Target, MLP-like protein 329 from Brassicales: MATSGTYVTEVPLKGSADKHYKRWRDENHLFPDAIGHHIQGVTVHDGEWDSHEAIKIWNYTCDGKPEVFKERKEIDDENMVITFRGLEGHVMEQLKVYDLIYQFSQKSPDDIVCKITMIWEKRTDDSPEPSNYMKFLKSVVADMDEHVLKA

Starting binder, a nanobody (VHH): QVQLVESGGGVVQAGGSLRLSCAASGSISSIHLMAWYRQAPGNVRRLVAAIFPIGNPTNYEDSVRGRFTISRDNAENTVSLQMNSLKPEDTAIYYCNVYYTGSDGDRFRESWGQGTQVTVSS

In silico complex, binder last:
Amino acid sequence: MATSGTYVTEVPLKGSADKHYKRWRDENHLFPDAIGHHIQGVTVHDGEWDSHEAIKIWNYTCDGKPEVFKERKEIDDENMVITFRGLEGHVMEQLKVYDLIYQFSQKSPDDIVCKITMIWEKRTDDSPEPSNYMKFLKSVVADMDEHVLKA
Amino acid sequence: QVQLVESGGGVVQAGGSLRLSCAASGSISSIHLMAWYRQAPGNVRRLVAAIFPIGNPTNYEDSVRGRFTISRDNAENTVSLQMNSLKPEDTAIYYCNVYYTGSDGDRFRESWGQGTQVTVSS
Repeated sequence: MATSGTYVTEVPLKGSADKHYKRWRDENHLFPDAIGHHIQGVTVHDGEWDSHEAIKIWNYTCDGKPEVFKERKEIDDENMVITFRGLEGHVMEQLKVYDLIYQFSQKSPDDIVCKITMIWEKRTDDSPEPSNYMKFLKSVVADMDEHVLKA
Repeated sequence: QVQLVESGGGVVQAGGSLRLSCAASGSISSIHLMAWYRQAPGNVRRLVAAIFPIGNPTNYEDSVRGRFTISRDNAENTVSLQMNSLKPEDTAIYYCNVYYTGSDGDRFRESWGQGTQVTVSS
């Protein structure tokens, strides 16, 4: 029985890794207007939108359930990686570790990949594995693609 | 601790309207989510509608969309559910749900109301 684990998936995207990275690094305030079906709000609790270790609160809907998630952002510009370290939220009622890692890589001039890594650990043996959340995150990344291309 | 006081339930004929209200009181620093759930006899509790604090975005169960309207009053920490064109299948106990940070802590907390009965006769 797995009480912790790591999920990894890749989402193919179009355009430039730099533009996608910037959206996830600095521009989370654009998410509700772009993909409001998934993300209804994002606020900065501490720091700035573009600050390493900024703390943000996300309002989102996963599987028809409205939820709240508080995270601390880590920026790795050299590798084009943004990490959201889980601090609190509905998901953290079941998980004591929930870290979301997004890495953007340019594969060719118009093709990029976002690798999503979720590091997780259950609070109790009864907690469900967070596979629904990985499916949700994959949908968020895929749906944001269209809006980065249009900008 | 936070107390939730629900009101507005009752018996109504099909096609009628009711307005539910839920006031949150106690040591609250911020409210992150307010919602209405319902539980029909023999069923699990299910989301009806939710409202977030920023931009007033709302979420509705498909069967109530267009008939029910959720709203909040941030000054009074109150969430309301306007229920129009009521149907017998809307009969349930309706529960208020609040996700918040208390005045003396940094941690998110969740509170539920005691429930208010809504009965829709044909």

The site lay mainly on the target's strands and extended to its helical residues H90 and E93. Binder L33, L47, A50 and F52 gathered around target P66, while CDR3 covered target V68 and E88 to H90. Residues are numbered sequentially along each chain, not by an antibody scheme. All structures and binding outcomes here were computed, not measured. Each design was made from the best one so far, called the template.

The first change was L33->V in CDR1, where leucine rested against target P66. Modelling indicated greatly impaired binding. No reliable pose emerged, so contacts could not explain the loss, although valine's shorter reach may have mattered in this setting.

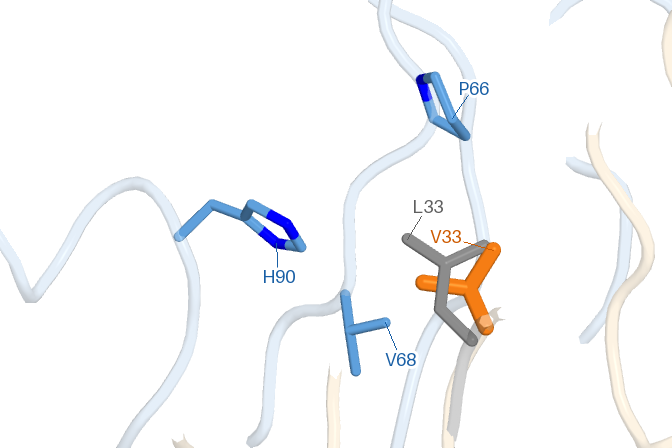
L33->V beside target P66, V68 and H90, with the old side chain gray, the new one orange and target residues blue. In every panel, a dashed line is a polar contact in that particular model; the discussion ignores those that don't recur across predictions.

F108->V replaced a CDR3 residue that touched target V68, K70, E88 and G89. The predicted interface was worse than the template's. Valine kept the backbone hydrogen bond to target E88 but no longer reached V68 or G89, and binder Y99 lost its bonds to the target backbone. The ring probably both covered this patch and steadied its neighbour.

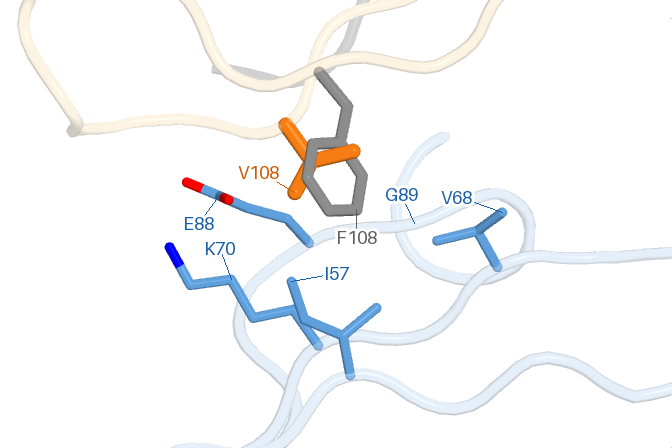
F108->V with target I57, V68, K70, E88 and G89.

L33->H exchanged the leucine on target P66 for a polar ring. Against the template, the variant lost heavily on predicted affinity. It could not be placed with confidence, so a poor match between histidine and the nonpolar proline was only a guess.

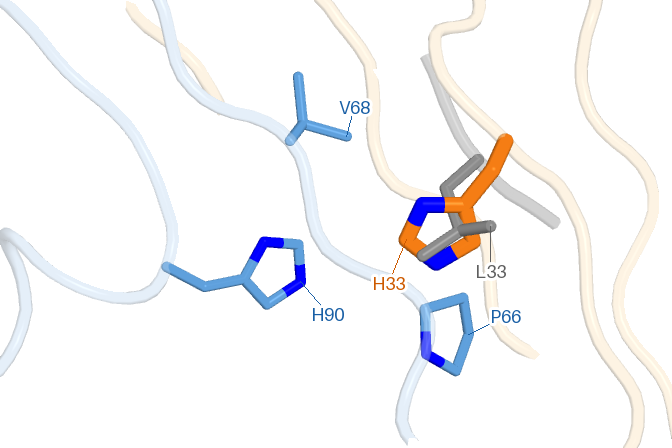
L33->H with target P66, V68 and H90.

L33->D put an acid in place of the same leucine on target P66. Modelled engagement with the target faded sharply. Again there was no dependable pose to inspect, though burying a charge against proline would probably be costly.

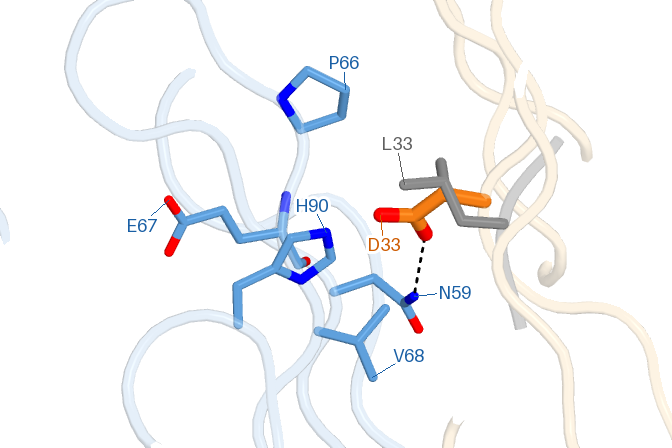
L33->D with target N59, P66, E67, V68 and H90.

I54->V trimmed a CDR2 side chain that lay against target T43. The computed interface was plausibly more stable, and this design became the template. Valine still touched target T43, while binder P57 lost contact with target Q40. Neither observation readily explained the gain.

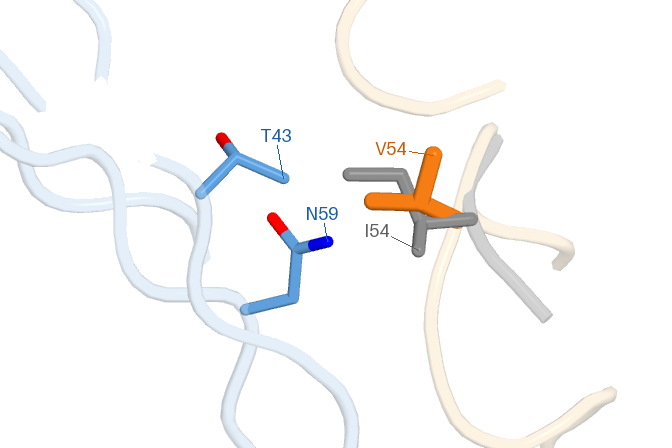
I54->V with target T43 and N59.

N56->L altered a residue that touched target Q40 and shared a backbone-to-backbone hydrogen bond with it. Set against the template, the variant was predicted to be a weaker binder. Leucine kept the contact without the bond, perhaps because asparagine better supported the local loop shape. Binder Y99 also lost its bond to target G89, and binder R107 its salt bridge with target E88.

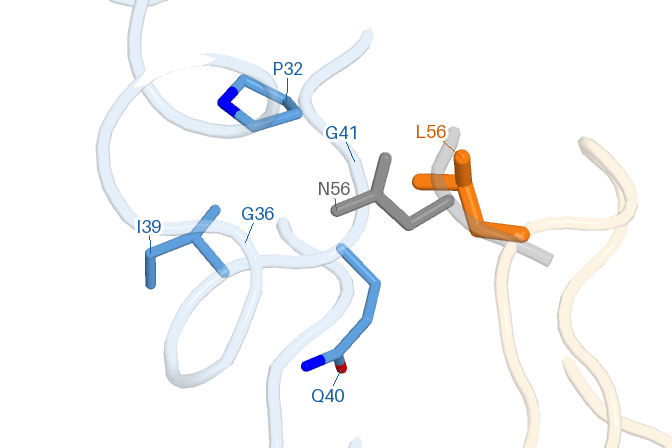
N56->L with target P32, G36, I39, Q40 and G41.

F52->Y/Y99->S changed two aromatics. Binder F52 had touched target Q40, N59, P66 and V68, while binder Y99 had lain on target V68, G89 and H90, hydrogen bonding to E93 and the G89 and H90 backbone. The prediction was impaired binding. The pose shifted: the new tyrosine bonded to target Q40 and the target Y60 backbone, and the serine only to target H90. Lost packing at position 99 was a plausible cause, but the two changes could not be separated.

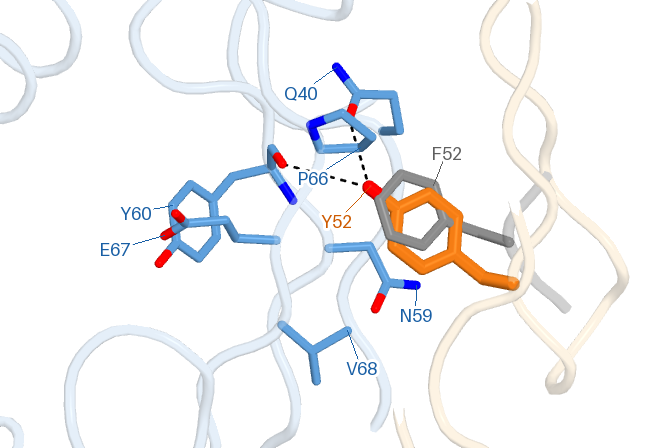
F52->Y with target Q40, N59, Y60, P66, E67 and V68.

L33->V was tried again, now on the V54 template, where leucine still met target P66. The modelled interface was far worse than the template's. Valine touched target V68 instead, suggesting that leaving the proline uncovered was costly.

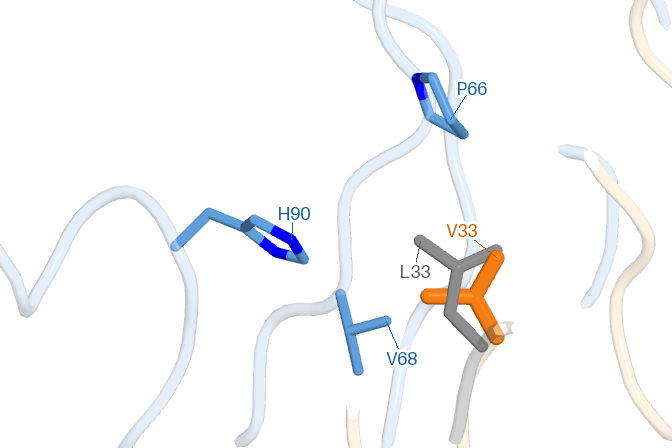
L33->V with target P66, V68 and H90.

F108->I put a branched aliphatic residue where phenylalanine had spanned target V68, K70, E88 and G89. On expected affinity, it lost to the template by a wide margin. Like valine, isoleucine held only target K70 and E88, and binder Y99 came away from target V68 and G89. Hydrophobicity alone apparently could not replace a broad, flat ring.

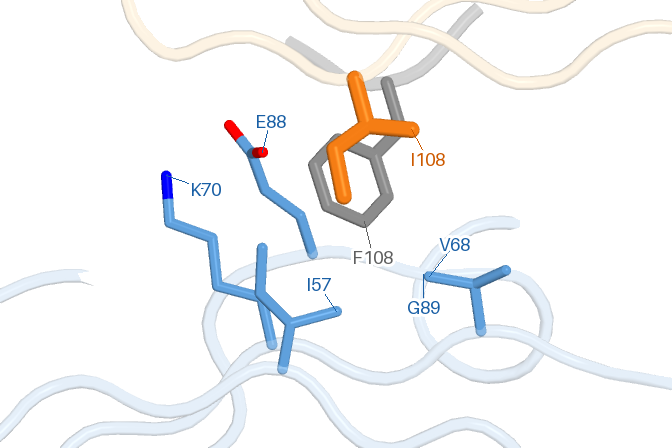
F108->I with target I57, V68, K70, E88 and G89.

Y99->R replaced the tyrosine contacting target V68, G89, H90 and E93. Predicted engagement fell steeply. Arginine formed a salt bridge with target E93 and bonded to target H90, but gave up V68, G89 and the bonds to the target backbone. The charge pair seemingly did not repay the loss of the tyrosine's fit.

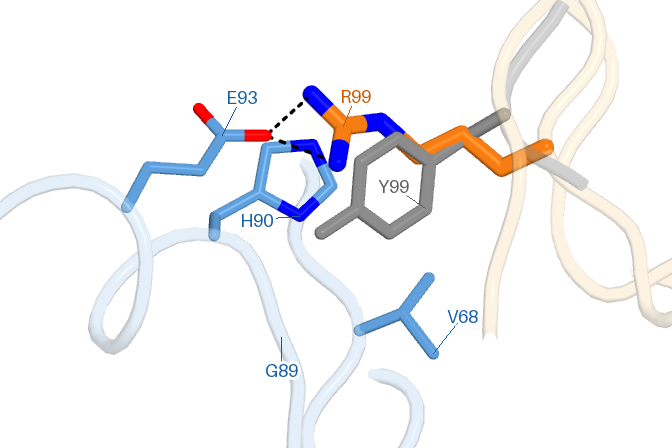
Y99->R with target V68, G89, H90 and E93.

G55->A/Y99->L changed a glycine that grazed target Q40 and G41, along with the tyrosine spanning target V68, G89, H90 and E93. The resulting interface was computed to be far less stable. Alanine made no lasting contact, and leucine touched only target V68. The missing tyrosine hydrogen bonds may have been responsible, though alanine could also have strained CDR2.

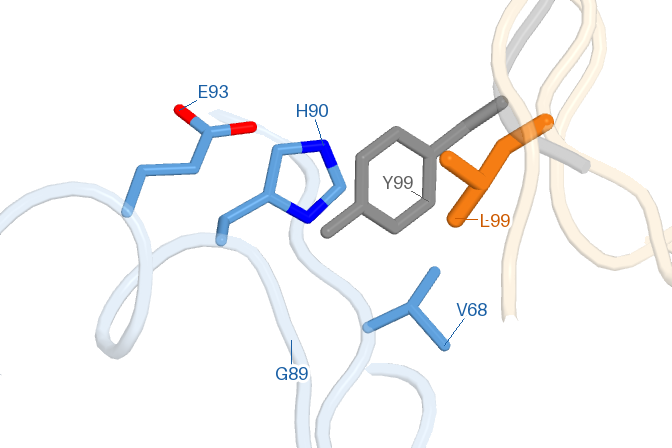
Y99->L with target V68, G89, H90 and E93.

N59->Y enlarged the binder asparagine that hydrogen bonded to target T61 and touched target P66. The variant was modelled as a weaker binder than the template. Tyrosine leaned on target T61 without bonding to it, so a compact polar group probably suited that hydroxyl better. The links from binder Y99 to the target G89 backbone and from binder R107 to the target E88 charge also disappeared.

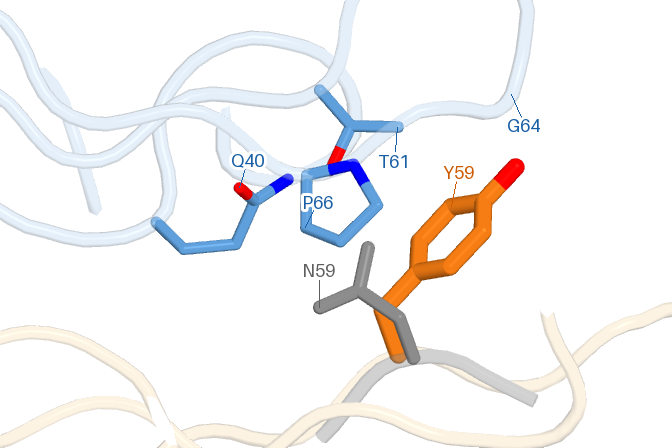
Binder N59->Y with target Q40, T61, G64 and P66.

F52->W enlarged the ring lying among target Q40, N59, P66 and V68. Modelling indicated improved binding, and the change joined V54 in the template. Tryptophan kept target Q40, N59 and P66 and added a hydrogen bond to the target E67 backbone. Its indole NH, a donor that phenylalanine lacks, was the likely advantage. Binder R107 lost its salt bridge with target E88 here too, so that pair seemed dispensable.

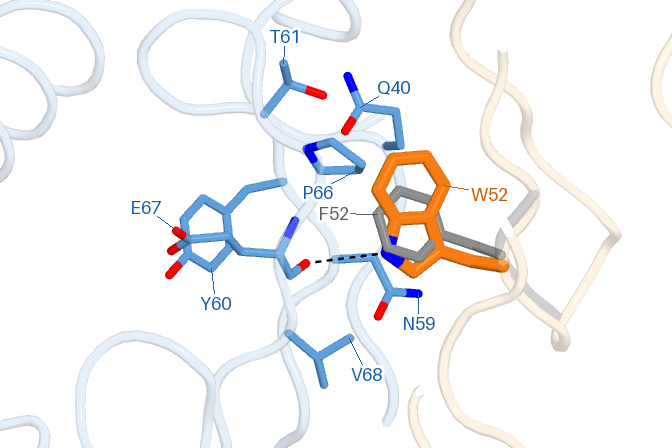
F52->W with target Q40, N59, Y60, T61, P66, E67 and V68.

Y100->W changed a CDR3 residue with no persistent target contact. The predicted interface was about equal to the template's, and the change was not kept. Tryptophan found no steady partner either, which probably explained the indifference.

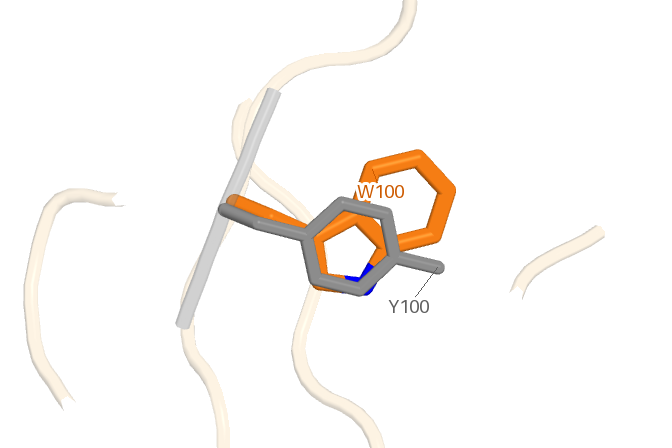
Y100->W, with no target residue near enough to draw.

L33->V/P57->T changed the leucine that now touched target P66 and V68, and the proline that touched target Q40. The variant won on predicted affinity and became the template. Valine sat on target P66, and threonine kept target Q40 while hydrogen bonding to target N59. Binder V54 gained a backbone bond to that same asparagine and contact with target I57, and binder L47 reached target G64, although binder Y99 left target V68 and G89. Firmer CDR2 anchoring may have let the shorter valine reach the proline, but neither change was tested alone alongside W52.

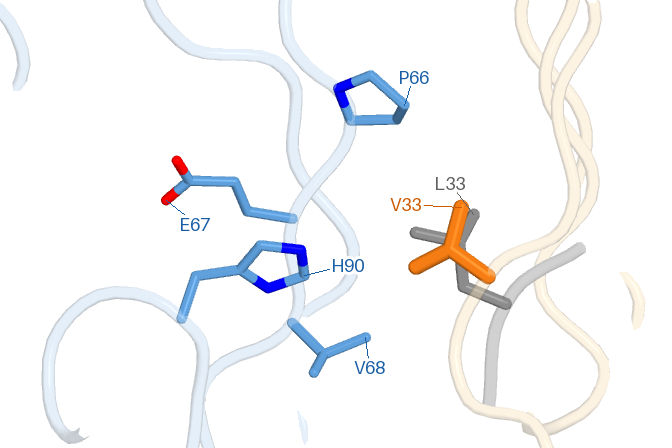
L33->V with target P66, E67, V68 and H90.

W52->F restored phenylalanine where tryptophan touched target Q40, N59, Y60 and P66 and bonded to the E67 backbone. Computed engagement dropped sharply. The smaller ring lost both target Y60 and the hydrogen bond, supporting the inference that the indole's size and donor mattered.

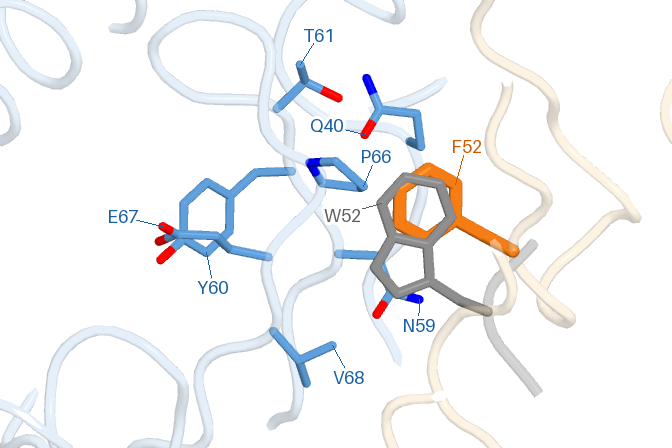
W52->F with target Q40, N59, Y60, T61, P66, E67 and V68.

A35->V enlarged a residue that only brushed target P66. The modelled interface was plausibly as stable as before, and the template stayed unchanged. Valine settled against the proline, but binder V33 lost its own contact there and binder L47 left target G64, apparently an even trade.

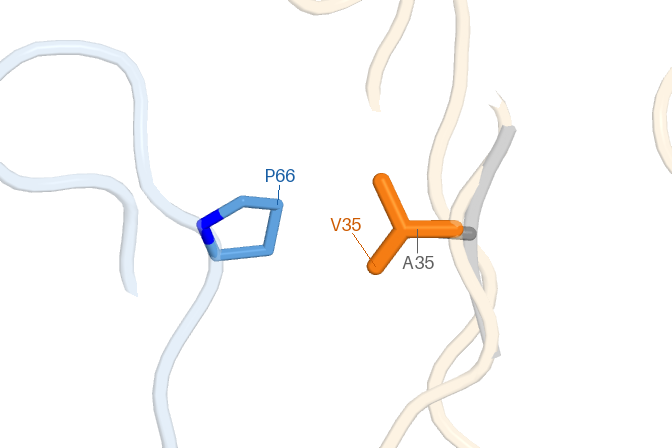
A35->V with target P66.

The best design carried L33->V/F52->W/I54->V/P57->T. It had a confidently modelled interface and was predicted to bind far better than the starting nanobody.

Final sequence: QVQLVESGGGVVQAGGSLRLSCAASGSISSIHVMAWYRQAPGNVRRLVAAIWPVGNTTNYEDSVRGRFTISRDNAENTVSLQMNSLKPEDTAIYYCNVYYTGSDGDRFRESWGQGTQVTVSS

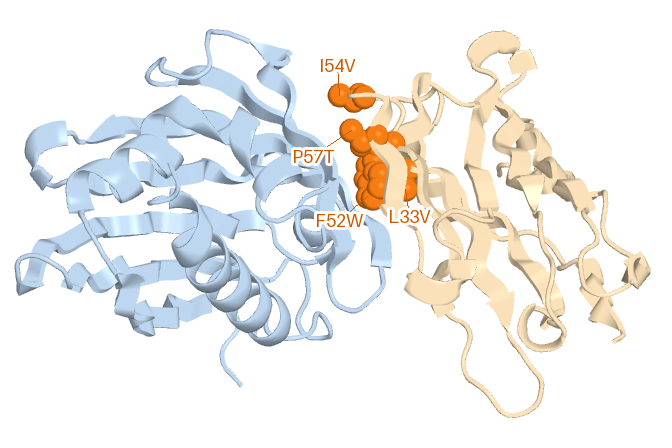
The final complex, with the target pale blue, the binder pale orange and side chains that differ from the start as orange spheres.

Overall, the predictions favored a nonpolar cradle around target P66, built from binder positions 33, 47, 50 and 52 and bordered by hydrogen bonds. Tryptophan at binder 52 was the best-supported choice, combining broad packing with a bond to the target E67 backbone. Nearby, they favored valine at binder 54, asparagine at 56 and 59, and, as part of a paired change, threonine at 57. Binder 33 suited an aliphatic residue able to reach the proline, with valine succeeding only in the company of W52 and T57.

In CDR3, the predictions favored keeping the aromatics Y99 and F108, which ended up on target H90 and on target V68, G89 and E93, respectively. They disfavored histidine or aspartate at binder 33, branched aliphatics at 108, replacing the tyrosine at 99, and trading the hydrogen bonds at 56 or 59 for nonpolar contact. Extra bulk at binder 35 or 100 brought no predicted benefit.